A methionine at the end of a helix, just before a glycine-proline-asparagine loop, marks this site on the C-terminal domain of glutathione S-transferase Y-2 from Pichia kudriavzevii. The binder is a nanobody, numbered sequentially along its chain. All structures and binding effects here are computed predictions, not experimental measurements.

Target: TTEERATNTRWLSFFNSDFVQAAGGYFMGPNDEIKQQSLQTMLSLLEYIDKHLSQSKYFTNNTILTADIFAFQIFAMAKQFGVDFTHYPNVERFTGEVSQHPIIKNM

Starting binder: EVQLVESGGGLVQPGRSLTLSCAASGSTVTFSWMGWYRQAPGKQRELVAAISSGGPDYADSVKGRFTISRDNAKNSIYLQMNSLRPEDTALYYCARLANGGSMRLYWGQGTQVTVSS

The predicted pose of the binder on its target:
């Protein structure tokens, strides 16, 4: 629907700007100060995201759209790089569900 | 596909300046993280400068001497290296964190910078 498309675009913008900026600073920060600052920012964003996912199965509701796929890929990379997700159970639920979806497996 | 081509390396005397260039091809990404890594013989590769939409950031060892910049029209980044020291001798790599469906770190071939009398 138009509402689902608008919501998907909003989340894509958030991930491509706010989250990628923080994640990039953690991955590509040239000093400890920027890495720690970026990590704290990323953890704050995860808290915000986790609260949203406590009230919604996916970012756009019950349908996996492009924002959900992008989010899955970023969360998976952050976890691989050692970011602790134990305090964000809804993000972990989301990641687990999306990882098993045929769209991800066929990509 | 993203390709990165470094240039501008060479042999210079201590205290002199050098400018490295990195041209990116494949796509234009104005908000991605790009940066310069260096690797001296027998040392681990280290990030010395990075630039994002939030501006430039530097390793403590080069802060005040190196300046990273971006030219979006030429799809390029630059590293201005002033007051060069022998410990800056290294192979310098341009790197880019791509965000097109997958977060990967891409590398160029490297350009050698040698600071010696």
């Amino acid at each position: 629907t138009t509402e689902e498309r608008a919501t998907n675009t909003r989340w894509l913008s958030f991930f491509n700007s706010d989250f990628v900026q923080a994640a990039g600073g953690y991955f590509m920060g040239p000093n400890d100060e920027i890495k720690q600052q970026s990590l704290q920012t990323m953890l704050s964003l995860l808290e915000y995201i986790d609260k949203h996912l406590s009230q919604s199965k996916y970012f756009t509701n019950n349908t996996i759209l492009t924002a959900d796929i992008f989010a899955f890929q970023i969360f998976a990379m952050a976890k691989q790089f050692g970011v602790d997700f134990t305090h964000y159970p809804n993000v972990e639920r989301f990641t687990g569900e999306v990882s098993q979806h045929p769209i991800i497996k066929n990509m | 596909e993203v390709q990165l081509v470094e240039s501008g390396g060479g042999l210079v005397q201590p205290g002199r300046s050098l400018t490295l260039s990195c041209a990116a091809s494949g796509s234009t990404v104005t908000f991605s993280w790009m940066g310069w890594y260096r690797q001296a013989p027998g040392k681990q590769r280290e990030l010395v400068a990075a630039i994002s939409s939030g501006g430039p950031d530097y390793a403590d060892s080069v802060k005040g001497r190196f300046t990273i910049s971006r030219d979006n029209a030429k799809n390029s980044i630059y590293l201005q290296m002033n007051s060069l020291r022998p410990e800056d001798t290294a192979l310098y790599y341009c790197a880019r964190l791509a965000n097109g469906g997958s977060m990967r770190l891409y590398w160029g071939q490297g350009t050698q910078v040698t600071v010696s009398s």

Each trial changes the baseline, the best binder so far. The starting binder has no reliable placement on the target, so its contacts are unknown.

Q: What comes of A to I at position 50 in CDR2, with N to A at position 99 in CDR3?

A: A predicted loss, so neither is kept. The placement stays uncertain, and no contacts explain the result.

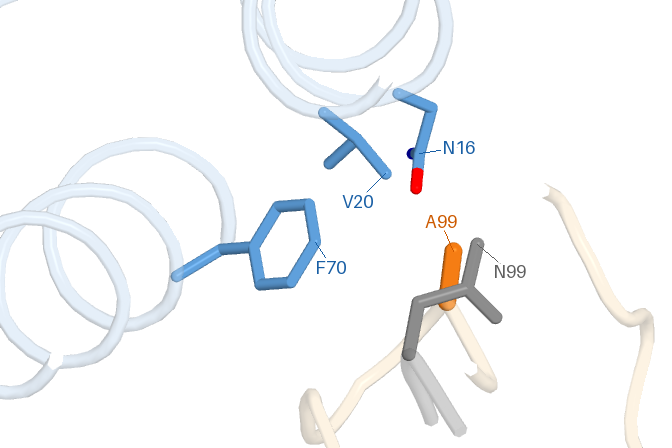
N to A at position 99, with the old side chain gray, the new one orange, and target N16, V20 and F70 blue. In every panel, a dashed line is a polar contact in that particular model; the discussion ignores those that don't recur across predictions.

Q: How does G to I at position 35 in CDR1 fare?

A: Predicted binding is weaker, and glycine stays. There may be little room for a branched side chain, but the pose is too doubtful to tell.

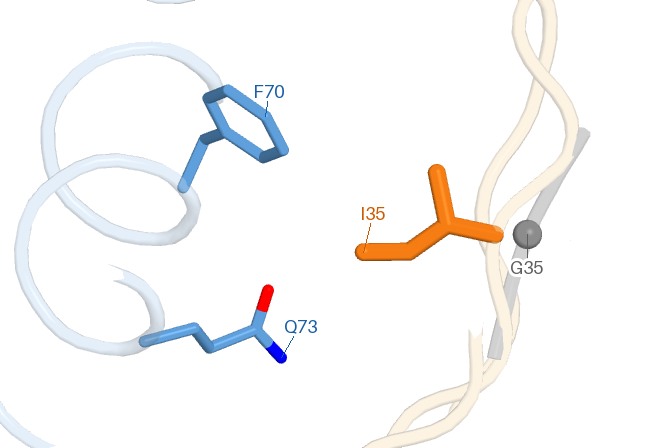
G to I at position 35 with target F70 and Q73, the old binder laid onto the new pose.

Q: What about A to Y at position 59 in CDR2, with L to Y at position 97 in CDR3?

A: The pair is inferior by the score and is dropped. With the binder still unplaced, neither tyrosine can be singled out.

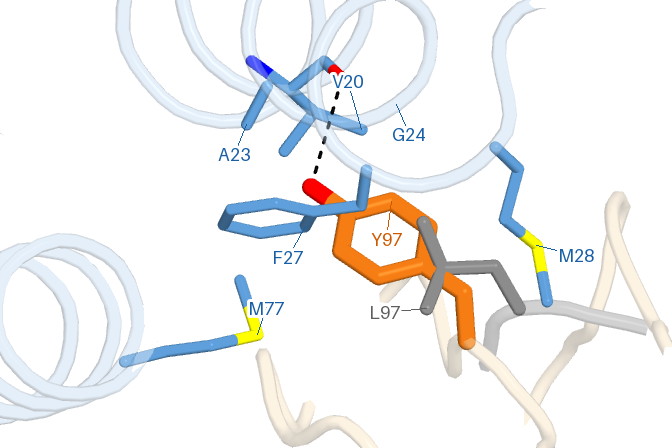
L to Y at position 97 with target V20, F27, M28 and M77.

Q: What follows from W to L at position 33 in CDR1?

A: A predicted loss, so tryptophan remains. Its broad ring may offer surface that leucine lacks, though no dependable pose confirms this.

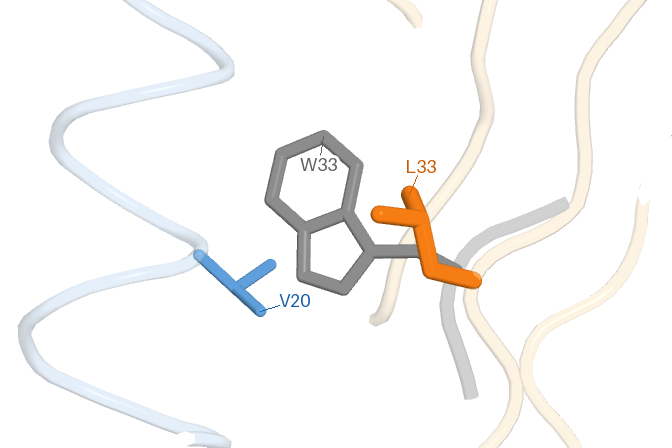
W to L at position 33 with target V20, the old binder laid onto the new pose.

Q: What does N to K at position 99 do?

A: It brings a predicted gain and becomes the baseline. The binder now has a credible pose, with K99 grazing target N16. So light a contact does not fully explain the gain.

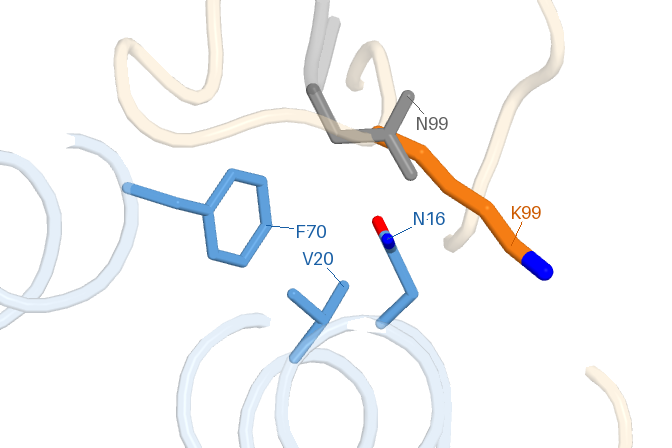
N to K at position 99 with target N16, V20 and F70.

Q: Binder S102 in CDR3 brushes target Q73 and M77. What happens with S to I at position 102?

A: Predicted binding is stronger, and isoleucine is carried forward. It only skims target F70 and Q73, but binder L97 now rests against target M77, K99 meets target V20, and the G100 backbone hydrogen-bonds to target N16. Binder M103 loses target A23. The benefit probably comes from a repositioned loop.

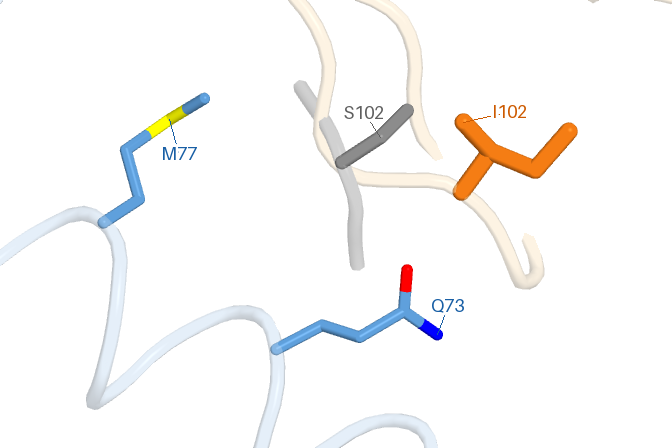
S to I at position 102 with target Q73 and M77.

Q: Binder S32 in CDR1 grazes target V20, G54 in CDR2 grazes target Q21, the G101 backbone hydrogen-bonds to target Q73, and I102 skims target F70 and Q73. What comes of S to T at position 32, G to Y at position 54, G to L at position 101 and I to L at position 102?

A: A large predicted loss, and the baseline stands. The pose becomes unreliable, and the cause cannot be assigned to any one change.

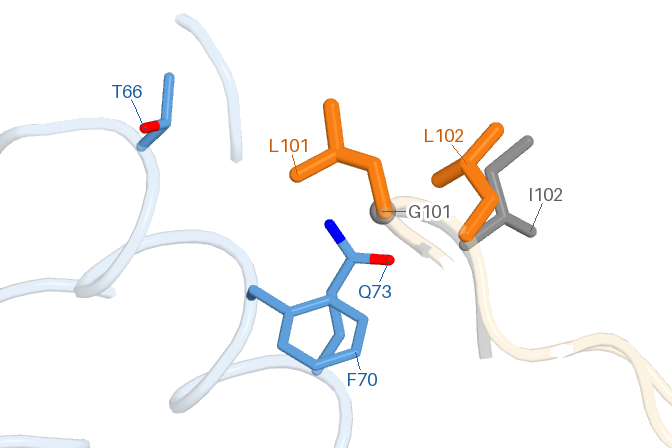
G to L at position 101 and I to L at position 102 with target T66, F70 and Q73.

Q: Binder M34 in CDR1 brushes target M28, K99 meets target V20, G101 bonds to target Q73, and M103 in CDR3 lies against target V20, Q73, I74 and M77. What about M to A at position 34, K to T at position 99, G to L at position 101 and M to F at position 103?

A: A large predicted gain, and all four enter the baseline. Binder F103 keeps methionine's partners, adds target F27 and F70, and bonds through its backbone to target Q73. Binder L101 retains the backbone bond and reaches target T66, T99 hydrogen-bonds to target N16, and A34 still brushes target M28. Binder L105 gains target M28, while L97 loses target F27 and M77. An aromatic ring plausibly fills this hydrophobic pocket better, although the trial isolates no single change.

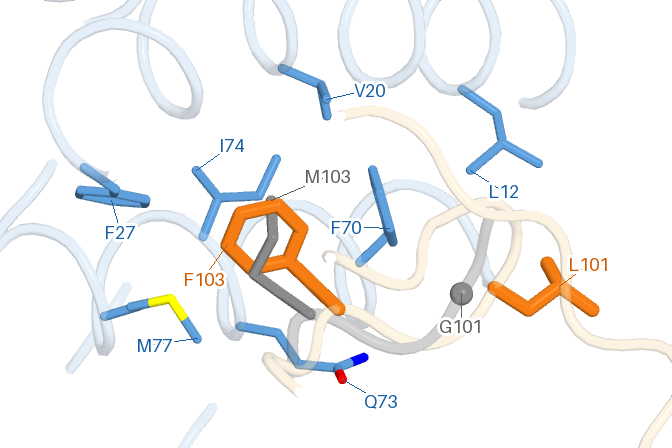
M to F at position 103 and G to L at position 101 with target V20, F27, F70, Q73, I74 and M77.

Q: Binder W33 covers target Q21, G24, G25 and M28 and hydrogen-bonds to the Q21 backbone. Binder A34, G35 and A95 just reach target M28. How do W to R at position 33, A to F at position 34, G to V at position 35 and A to Y at position 95 fare?

A: The set is far inferior by the score and is discarded. No trustworthy pose remains. Losing the tryptophan ring or crowding three small positions could each be responsible.

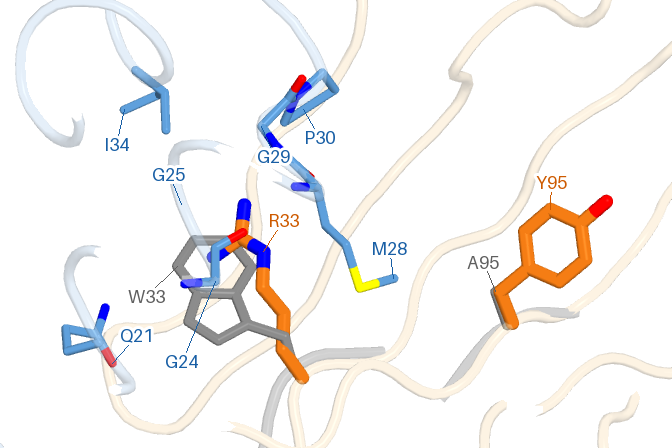
W to R at position 33 and A to Y at position 95 with target Q21, G24, G25 and M28, the variant laid onto the earlier pose.

Q: Binder I102 skims target F70 and Q73. What does I to F at position 102 do?

A: Predicted binding is weaker, so isoleucine stays. The ring settles against target M107 instead, perhaps an arrangement that suits the loop less well.

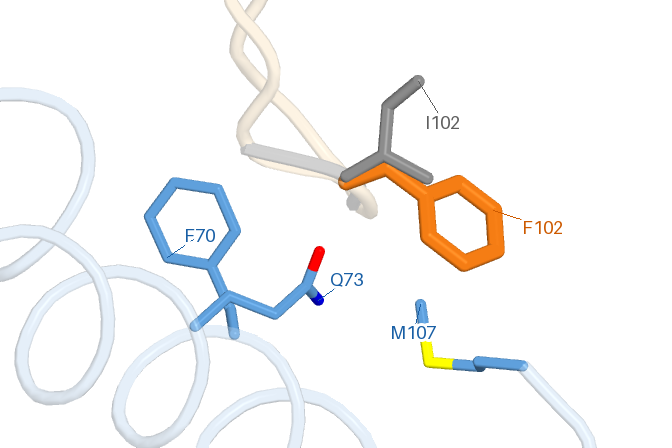
I to F at position 102 with target F70, Q73 and M107.

Q: Binder A34 brushes target M28, and T99 hydrogen-bonds to target N16. What follows from A to S at position 34 with T to K at position 99?

A: The pair is superior by the score and becomes the baseline. Binder S34 still only brushes target M28, while K99 bonds to the backbone of target N16 and lies along N16 and V20. Lysine's long chain and polar tip may account for the gain, but serine could contribute.

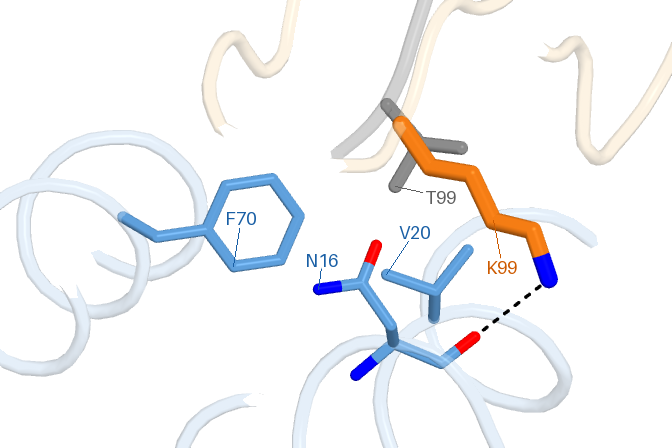
T to K at position 99 with target N16, V20 and F70.

Q: Binder A50 contacts target P30, G54 grazes target Q21, D57 in CDR2 contacts target P30 and I34, and L105 in CDR3 meets target M28. What comes of A to V at position 50, G to E at position 54, D to N at position 57 and L to R at position 105?

A: A predicted loss, and none is kept. Binder V50 adds target M28, E54 lies against target Q21 and hydrogen-bonds to it, and N57 and R105 keep the earlier partners. However, binder Y58 loses its backbone bond to target N31, and K99 loses its packing against target N16. Those losses may outweigh the additions.

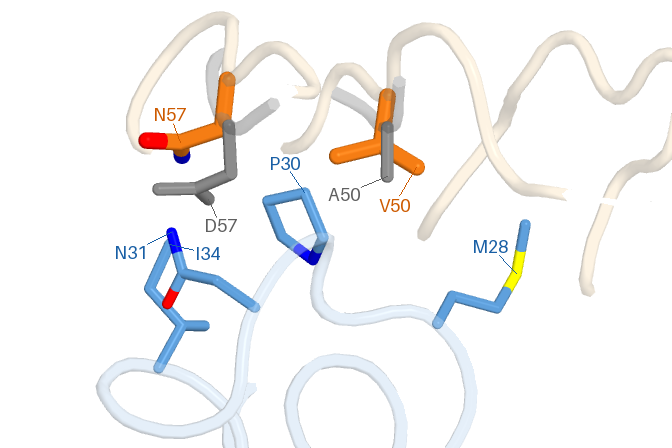
D to N at position 57 and A to V at position 50 with target M28, P30, N31 and I34.

Q: Binder S53 in CDR2 hydrogen-bonds to target Q21. What about S to N at position 53?

A: Predicted binding is about the same, and the baseline stands. Asparagine only grazes target Q21, suggesting that this bond is dispensable.

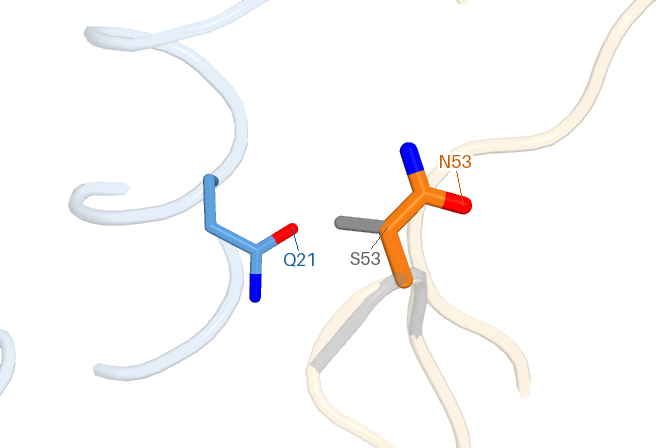
S to N at position 53 with target Q21.

Q: Binder S52 also hydrogen-bonds to target Q21. How does S to R at position 52 fare?

A: It is inferior by the score, so serine remains. Arginine hardly reaches target Q21, and binder W33 stops packing against that residue. The bulky side chain probably disturbs its neighbor as well as removing a bond.

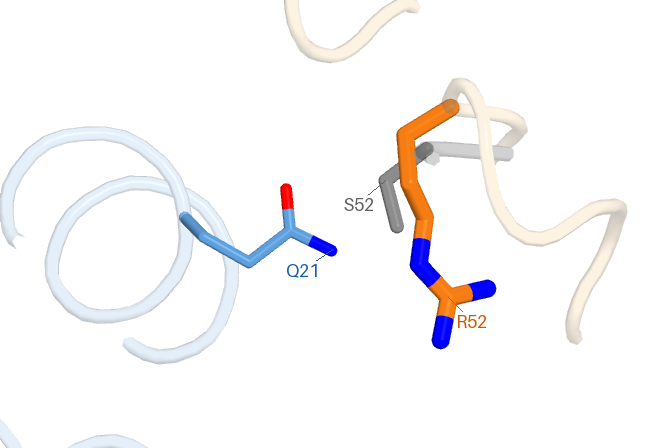
S to R at position 52 with target Q21.

Q: Binder D57 rests against target P30 and I34. What does D to N at position 57 do alone?

A: The prediction is essentially level, and aspartate stays. Asparagine keeps both partners, so the charge seems unimportant. The earlier loss in the set containing this change probably involves its companions.

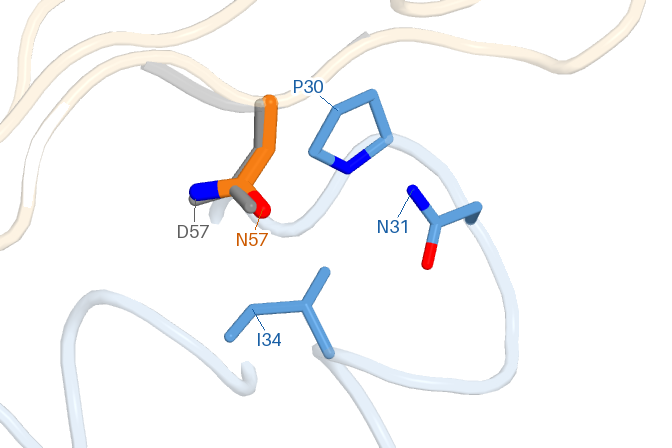
D to N at position 57 with target P30, N31 and I34.

Q: Binder F103 sits among target V20, F27, F70, I74 and M77, with its backbone bonded to target Q73. What happens with F to P at position 103?

A: Predicted binding is far weaker, and the change is dropped. The binder loses its defined placement. Proline lacks both the aromatic ring and a backbone NH, and it constrains the loop, any of which could matter.

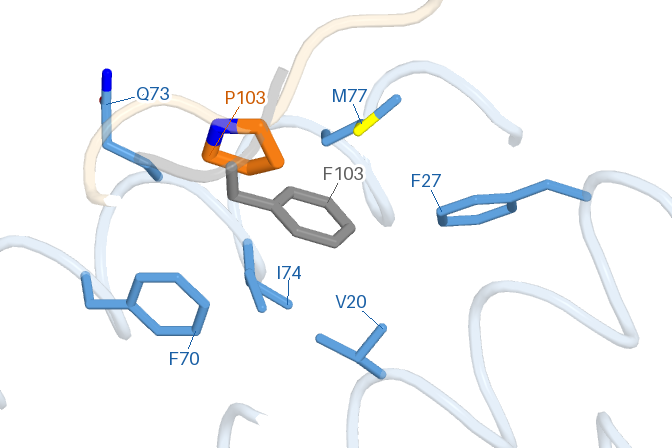
F to P at position 103 with target V20, F27, F70, Q73, I74 and M77.

Q: Binder S34 brushes target M28. What follows from S to W at position 34?

A: A predicted loss, so serine stays. Tryptophan makes the same marginal contact, which leaves the result unexplained.

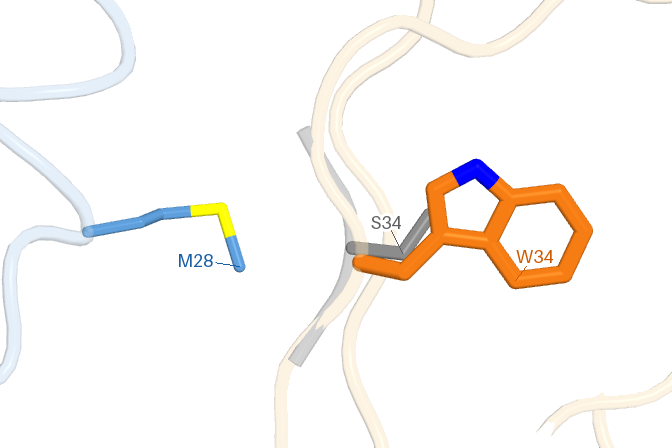
S to W at position 34 with target M28.

Q: Binder W33 spans target Q21, G24, G25 and M28 and bonds to the Q21 backbone. What about W to I at position 33?

A: A large predicted loss, and tryptophan is retained. The pose is no longer reliable. The target's glycines likely leave a flat patch suited to a broad ring with a hydrogen-bond donor, which neither isoleucine nor the earlier leucine provides.

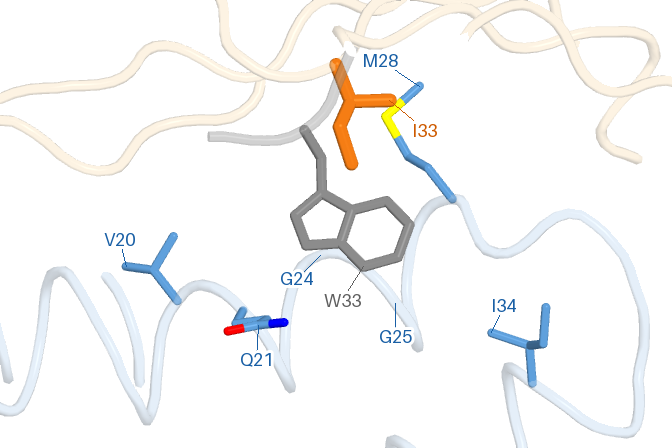
W to I at position 33 with target Q21, G24, G25 and M28.

The best design overall carries M to S at position 34, N to K at position 99, G to L at position 101, S to I at position 102 and M to F at position 103. It is far superior to the start by the score, and its interface is predicted with confidence.

Final binder: EVQLVESGGGLVQPGRSLTLSCAASGSTVTFSWSGWYRQAPGKQRELVAAISSGGPDYADSVKGRFTISRDNAKNSIYLQMNSLRPEDTALYYCARLAKGLIFRLYWGQGTQVTVSS

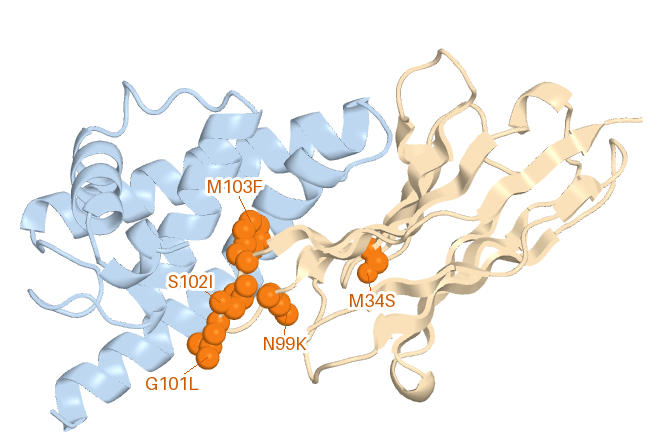
The final complex, with the target pale blue, the binder pale orange, and side chains that differ from the start as orange spheres.

The predictions favor two aromatic anchors on the binder: tryptophan at position 33 across the target helix from Q21 to M28, and phenylalanine at position 103 in the pocket of target V20, F27, F70, I74 and M77. In CDR3 they also favor lysine at position 99 against target N16 and V20, and isoleucine at position 102, in a loop whose backbone bonds to target N16 and Q73. Binder L47, L97 and L105 supply hydrophobic surface around target M28, while CDR2 meets target P30 and N31 and offers a small polar serine at position 52 to target Q21.

Binder positions 53 and 57 each tolerate asparagine. The predictions argue against aliphatic replacements at position 33, proline at position 103, arginine at position 52, phenylalanine at position 102, and bulky side chains at positions 34 and 35.